# Side-chain swaps in a minibinder for a Geomonas NifB/NifX family protein

The starting design is a 91-residue minibinder that lays helices 3 and 4 against its target, a NifB/NifX family molybdenum-iron cluster-binding protein from Geomonas (possibly one domain of it). All structures and outcomes here are model predictions and have not been checked by experiment.

Target sequence: MELRVALASSDGIVVDQHFGRATRFSIYRLTDGGWEHLEDRDNIPACAGQEHADGMLEQTAEVISDCRGVAVARIGVTAMDVLLARRIFPFVLELPVGEALQVLQKSKLIHRAIKS

Starting design: MTKKETIEYIKEKLREFLEKEEKLSYEEQKEIVKKLKDEYAPIAENKYEYAVLVPFEFIDAYIDKNGDNKEILELYVEMLLDMIDIGESFN

Computed backbone of the complex, before any changes:
């Protein structure tokens, strides 16, 4: 099973989106040669204008449910709990995509199977 | 203590926290996490080390809402330990 990560990015260049307002995730898989861009996934944000419903956070987590990690510019505690319950590990990294991927590659946590 | 010794101390205390957290009151849990954050914050130097403060803040927020799921708390602490190691690797 391959390792996938998601990056909350409006333009595919910078991790620039709050998880609750994310409209797009760039999906990368880890290969022997490094990170490979797999696809981009559109999302209807759980939070428009600072409000959100928990059920819509679950829908956003479902969009990236095949990922072990997600890089975001910001995230709230409720969304953290939703992601951690799914064993999707959030990283707050408002960085260019390449730098965010370097951090994710160093994470021992997302490379391991996590028991639940 | 040197920076490296401080980081190893903090990591050791976080592992001890994982072993005994369910025997601690929320006030005791909060005190331990705050103390360790206050010890880490002054020694952070690069942008990846500053990012370590975010997992500290999330653990504190989880305790503040009376979070009682041991597995979730363990995942928060595992994320913190992971980010501490990542921050160190960029020095």
């Amino acid at each position: 099973m391959e390792l996938r990560v998601a990056l909350a990015s409006s333009d595919g260049i910078v991790v620039d989106q709050h998880f609750g307002r994310a409209t797009r995730f760039s999906i990368y898989r880890l290969t022997d040669g490094g990170w490979e861009h797999l696809e981009d996934r559109d999302n209807i944000p759980a939070c428009a204008g600072q409000e959100h419903a928990d059920g819509m956070l679950e829908q956003t987590a479902e969009v990236i449910s095949d990922c072990r990690g997600v890089a975001v510019a910001r995230i709230g505690v409720t969304a953290m709990d939703v992601l951690l319950a799914r064993r999707i590990f959030p990283f707050v990294l408002e960085l260019p995509v390449g730098e965010a991927l370097q951090v994710l590659q160093k994470s021992k946590l997302i490379h391991r199977a996590i028991k639940s | 203590m040197t920076k490296k010794e401080t980081i190893e101390y903090i990591k050791e205390k976080l592992r001890e926290f994982l072993e005994k957290e369910e025997k601690l009151s929320y006030e005791e849990q909060k005190e331990i996490v705050k103390k360790l954050k206050d010890e880490y914050a002054p020694i952070a130097e690069n942008k990846y080390e500053y990012a370590v403060l975010v997992p500290f803040e999330f653990i504190d927020a989880y305790i503040d809402k009376n979070g009682d799921n041991k597995e979730i708390l363990e995942l928060y602490v595992e994320m913190l330990l992971d980010m501490i190691d990542i921050g160190e690797s960029f020095n």

Binder helix 3 runs past the target's Val77, Met80, Val92 and Val103. Helix 4 covers the target's Leu84, Phe89, Phe91 and Leu109, and its Asp82 hydrogen-bonds to the target's Ser107 and the backbone of Lys108 and Leu109. Salt bridges join the binder's Lys47, Lys65, Glu71 and Glu78 to the target's Glu99, Asp81, Arg87 and Arg112, respectively.

Every swap is in the binder. Each design is compared with the parent sequence, the best one so far, and its swaps are carried forward only if it improves on that parent.

## 1. E71V+S89R

With E71V+S89R, predicted binding is reduced. Valine in the binder's loop cannot keep the salt bridge to target Arg87. Binder Arg89 gains a hydrogen bond to the backbone of target Lys106, but also brings positive charge near that lysine. Either swap could be responsible.

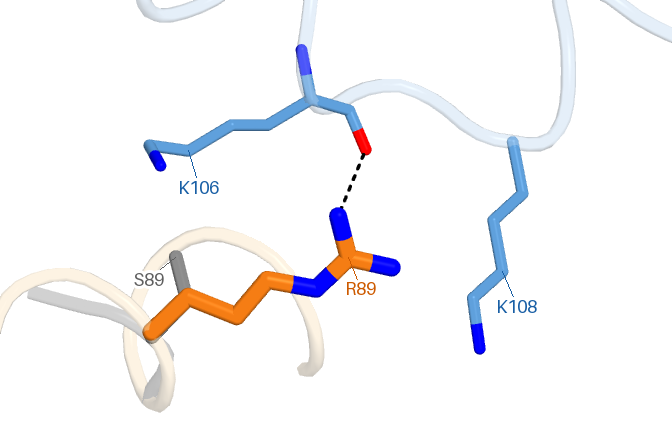
S89R beside target Lys106 and Lys108, with the old side chain gray, the new one orange and target residues blue. In every panel, a dashed line is a polar contact in that particular model; the discussion ignores those that don't recur across predictions.

## 2. F58L+E71P+I72L

F58L+E71P+I72L increases predicted affinity. Binder Leu58 keeps target Met80 but gives up the phenylalanine's contacts with Ile75 and Val77. Binder Pro71 has no lasting target contact, and Leu72 meets target Asp81 instead of Leu84 and Ala85. Nearby, binder Tyr62 gains target Val77, and binder Lys65 hydrogen-bonds to target Thr78.

The helices may seat better, though no swap can be credited alone. The salt bridge to target Arg87 appears dispensable. This design becomes the parent sequence.

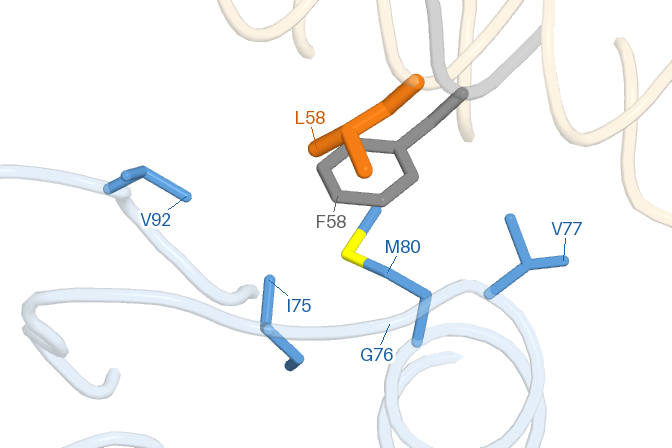
F58L among target Ile75, Gly76, Val77, Met80 and Val92.

## 3. K47R+Y76F+E78Q

After K47R+Y76F+E78Q, predicted binding is greatly reduced. The binder has no reliable placement, so new contacts cannot be read. In the parent, binder Tyr76 rests against target Met80 and Leu84 and hydrogen-bonds to Asp81, a bond that phenylalanine has no hydroxyl to make. Glutamine removes the charge that pairs with target Arg112, while arginine preserves the one facing target Glu99.

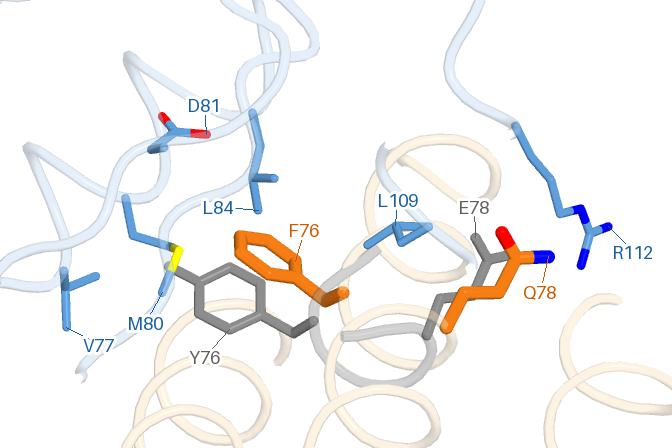
Y76F and E78Q with target Met80, Asp81, Leu84 and Arg112.

## 4. Y48T+K65V+M79Y

Predicted affinity decreases with Y48T+K65V+M79Y. Binder Thr48 only grazes target Val103, where tyrosine covered it and Leu95. Binder Val65 loses the lysine's links to target Val77, Thr78 and Asp81. Binder Tyr79 hydrogen-bonds to the backbone of target Pro90 and reaches Phe91, but leaves Leu84, Phe89 and Leu109. A rigid ring may fit this hydrophobic patch less well than flexible methionine.

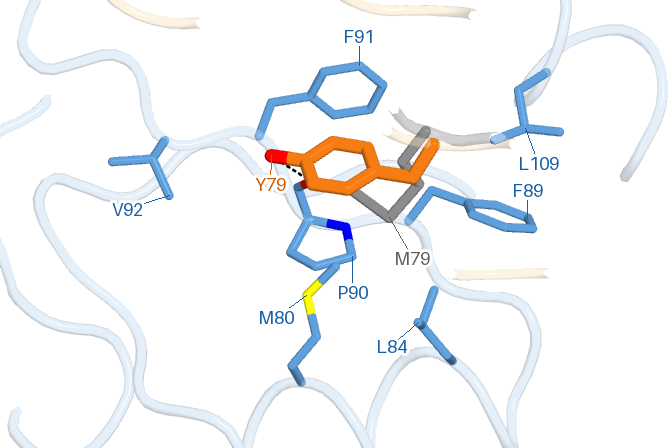
M79Y amid target Met80, Leu84, Phe89, Pro90, Phe91 and Leu109.

## 5. A61R+S89I+F90R

A61R+S89I+F90R reduces predicted binding. Binder Arg61 and Ile89 make fuller contact with target Val77 and Lys106, respectively. However, binder Arg90 merely brushes target Lys106, where phenylalanine lay against both it and Gln102, and binder Lys47 loses its salt bridge. Trading a nonpolar ring for positive charge beside a lysine is a plausible cost.

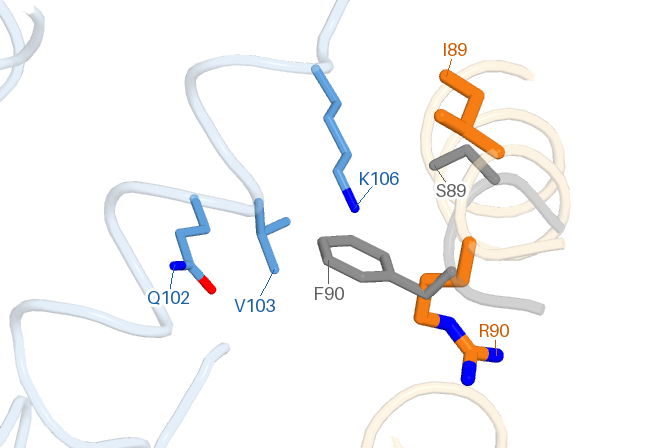
F90R and S89I near target Gln102, Val103 and Lys106.

## 6. E78I+S89D

E78I+S89D leaves predicted binding essentially unchanged. Binder Ile78 stays against target Leu109 but forfeits the salt bridge to Arg112, while binder Asp89 makes closer contact with target Lys106. Unless the swaps offset each other, that bridge contributes little, which casts more suspicion on Y76F in design 3.

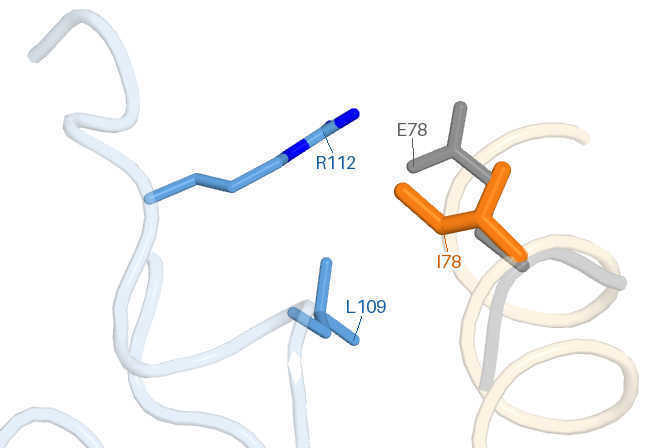
E78I next to target Leu109 and Arg112.

## 7. K47R+K65M+I86Q

For K47R+K65M+I86Q, predicted affinity decreases sharply. No dependable bound arrangement emerges. The parent's Ile86 nestles against target Val103, Lys106 and Ser107, where a polar glutamine could be costly to bury. Methionine also cannot reproduce the polar links from binder Lys65 to target Thr78 and Asp81, so the cause is not isolated.

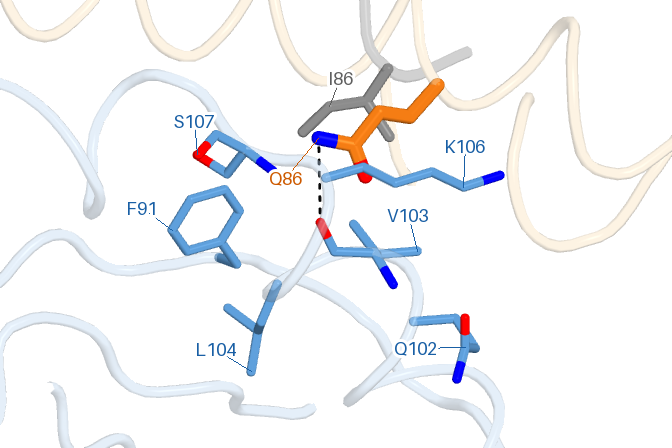
I86Q with target Phe91, Val103, Lys106 and Ser107.

## 8. A61W+M79Y+I86Y

The combination A61W+M79Y+I86Y reduces predicted binding. Binder Trp61 reaches target Val77 and Asp81. Binder Tyr79 retains the methionine's partners and bonds to the backbone of target Pro90, while binder Tyr86 keeps target Val103 but trades Lys106 and Ser107 for Phe91. The binder shifts, and its Lys47 loses the bridge to target Glu99, suggesting that the added bulk is hard to accommodate.

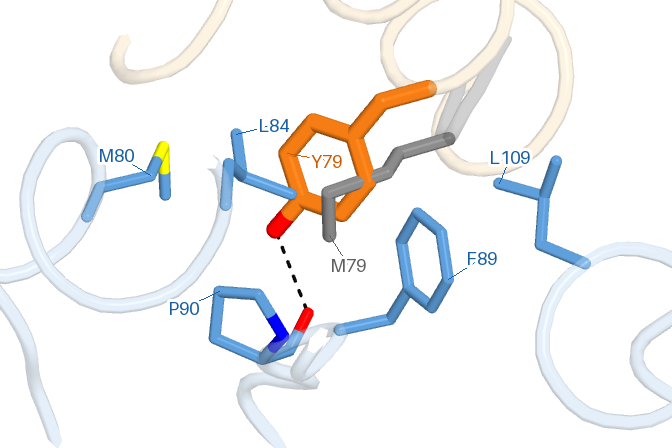
M79Y against target Met80, Leu84, Phe89, Pro90 and Leu109.

## 9. Y48V+P55Y

With Y48V+P55Y, predicted binding is improved. Binder Val48 keeps target Val103 and lets go of Leu95. Where binder Pro55 made no consistent contact, tyrosine lies against target Met80 and Val92 and hydrogen-bonds to the backbone of Pro90 and Val92. Meanwhile, binder Met79 loses target Met80 and Leu84.

Tyrosine suits an exposed strand edge, offering a ring for nonpolar side chains and a hydroxyl for the backbone. It probably drives the gain, and removing proline may also steady helix 3, but neither swap is tested alone. Both pass into the new parent sequence.

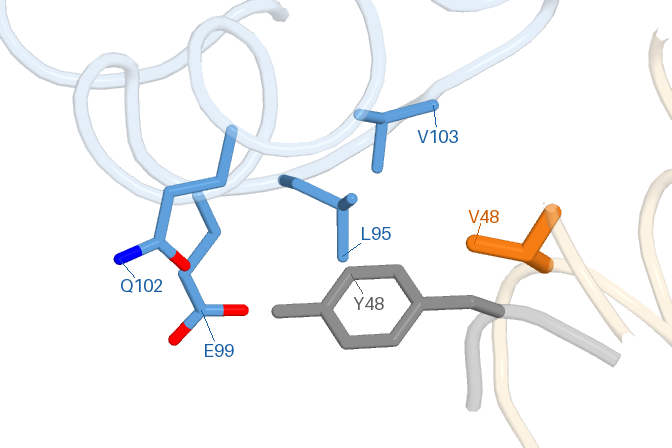
Y48V near target Leu95, Glu99, Gln102 and Val103.

## 10. N66V+L75R

Predicted affinity holds about level with N66V+L75R. Binder Val66 drops a marginal contact with target Asp81. Binder Arg75 keeps the leucine's contacts with target Leu84 and Arg87, loses Phe89, and hydrogen-bonds to the backbone of Leu84 and Ala85. Repulsion from target Arg87 may cancel the benefit of those bonds.

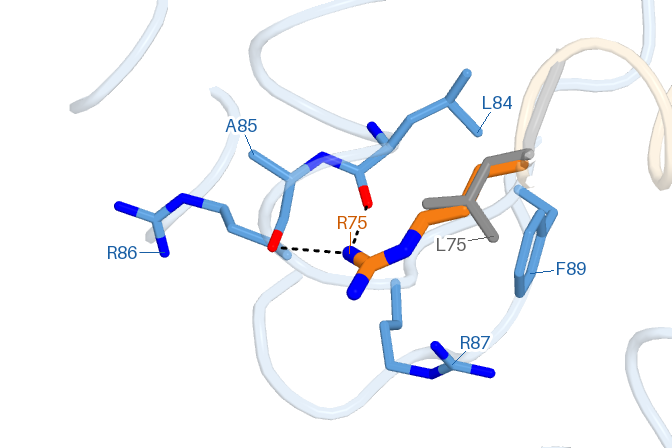
L75R beside target Leu84, Ala85, Arg87 and Phe89.

## 11. K65F+F90L

K65F+F90L makes little difference to predicted binding. Binder Phe65 gives up the salt bridge to target Asp81 and only skims Thr78. Binder Leu90 retains target Lys106 but no longer reaches Val103. Neither the bridge nor the ring at binder position 90 seems essential in this parent.

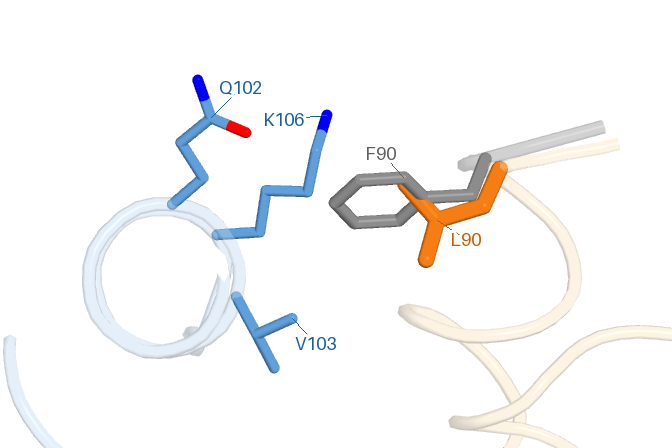
F90L by target Gln102, Val103 and Lys106.

## 12. D82E+F90Y

Under D82E+F90Y, predicted binding is effectively unchanged. Binder Glu82 reproduces the aspartate's hydrogen bonds to target Ser107 and the backbone of Lys108 and Leu109, so this loop appears to accept either length of carboxylate side chain. Binder Tyr90 keeps target Val103 and exchanges its Lys106 contact for a hydrogen bond to Glu99.

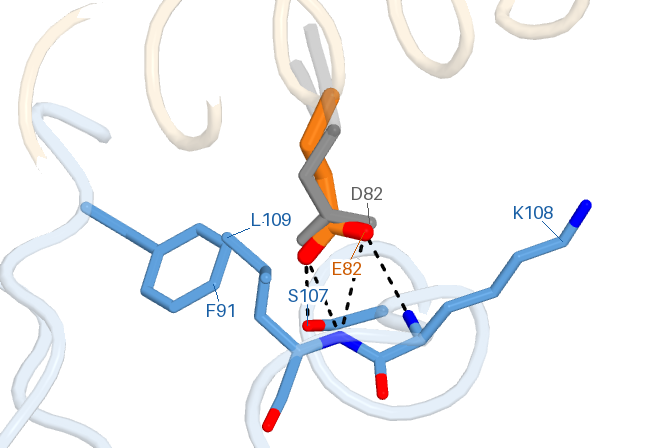
D82E with target Phe91, Ser107, Lys108 and Leu109.

## 13. E78D+S89N

E78D+S89N gives about the same predicted affinity. The shorter binder Asp78 touches target Leu109 instead of pairing with Arg112, and binder Asn89 gains a backbone hydrogen bond with target Lys106. As in design 6, the salt bridge goes without an evident net cost.

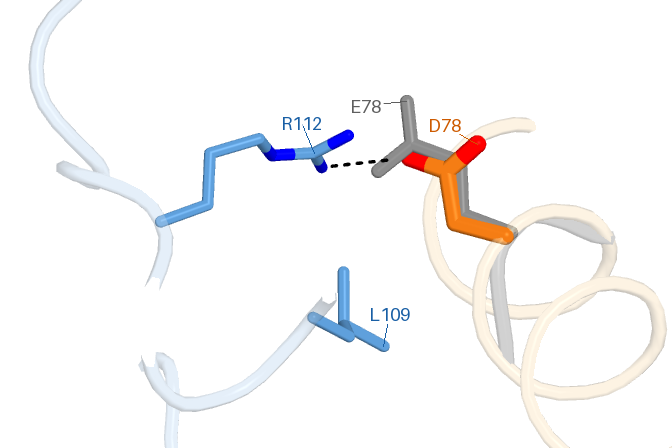
E78D alongside target Leu109 and Arg112.

## 14. K47R+K65T

With K47R+K65T, predicted binding stays much as it was. Binder Arg47 remains against target Leu95 and replaces the Glu99 salt bridge with a hydrogen bond to the backbone of Glu94. Binder Thr65 loses its link to target Asp81. This tolerance suggests that K47R is not the main problem in designs 3 and 7, although their parent differs.

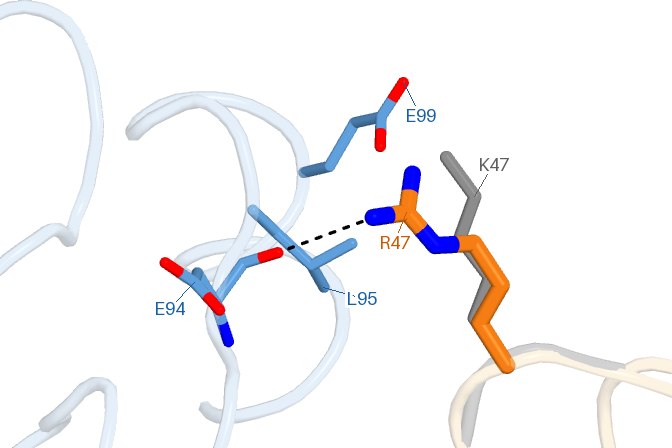
K47R near target Glu94, Leu95 and Glu99.

## 15. Y55W+L58W

Y55W+L58W causes a large decrease in predicted affinity. Binder Trp55 touches target Met80 and Pro90 but loses Val92 and the tyrosine's hydrogen bonds to the strand. Binder Trp58 adds target Ile75 and Val77 to the leucine's Gly76 and Met80, yet binder Ala61, Tyr62 and Tyr76 all lose links to target Val77. The large rings may crowd their neighbors out of position.

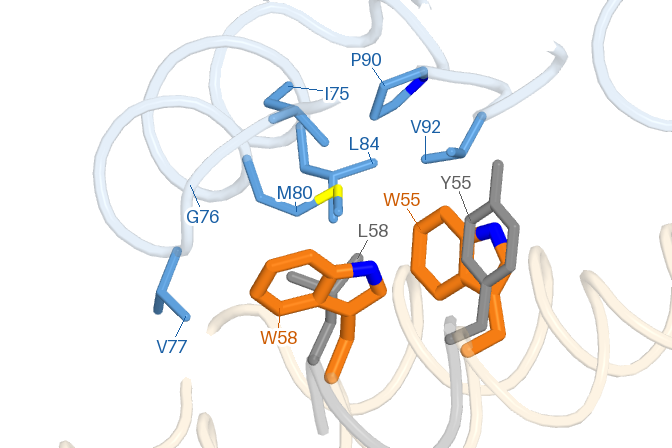
L58W and Y55W around target Ile75, Gly76, Val77, Met80, Pro90 and Val92.

## 16. L58Y+D82L+F90I

Predicted binding is strongly reduced by L58Y+D82L+F90I. Binder Leu82 cannot make the aspartate's hydrogen bonds to the target's Ser107–Leu109 segment, and only brushes Phe89 and Leu109. Binder Ile90 has just a light touch on target Val103 and Lys106. Binder Tyr58 bonds to the backbone of target Ile75, but binder Tyr62 and Tyr76 again lose links to target Val77. Removing the carboxylate is a likely cause, possibly compounded by bulk at binder position 58.

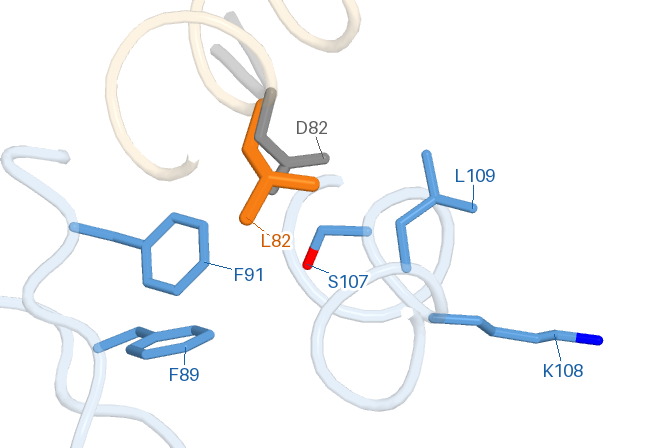
D82L with target Phe89, Phe91, Ser107, Lys108 and Leu109.

## The final design

Design 9 is the best overall, carrying Y48V+P55Y+F58L+E71P+I72L. Its predicted binding is greatly improved over the start, and its interface is modelled with confidence.

Final sequence: MTKKETIEYIKEKLREFLEKEEKLSYEEQKEIVKKLKDEYAPIAENKVEYAVLVYFELIDAYIDKNGDNKPLLELYVEMLLDMIDIGESFN

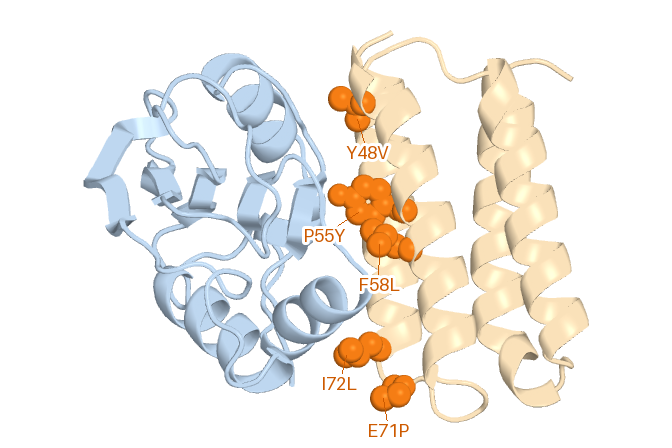
The final complex, with the target pale blue, the binder pale orange and side chains that differ from the start as orange spheres.

## What this target wants from a binder

The predictions favor a fitted hydrophobic surface with well-placed hydrogen bonds, though these preferences are inferred from swaps made in groups. On binder helix 3, they favor tyrosine at 55, reaching the backbone of target Pro90 and Val92, and a moderate hydrophobe such as leucine at 58, against target Met80.

On binder helix 4, they favor tyrosine at 76 for target Asp81, flexible methionine at 79 for the patch around target Phe89 and Pro90, aspartate or glutamate at 82 for the target's Ser107–Leu109 backbone and serine hydroxyl, and isoleucine at 86 against target Val103. Binder position 90 accepts phenylalanine, leucine or tyrosine.

The salt bridges from binder positions 47, 65, 71 and 78 each appear expendable. The predictions argue against large rings at binder positions 58 and 79, tryptophan at 55, glutamine or tyrosine at 86, arginine close to target Lys106, and removing the hydrogen-bonding groups at binder positions 76 and 82.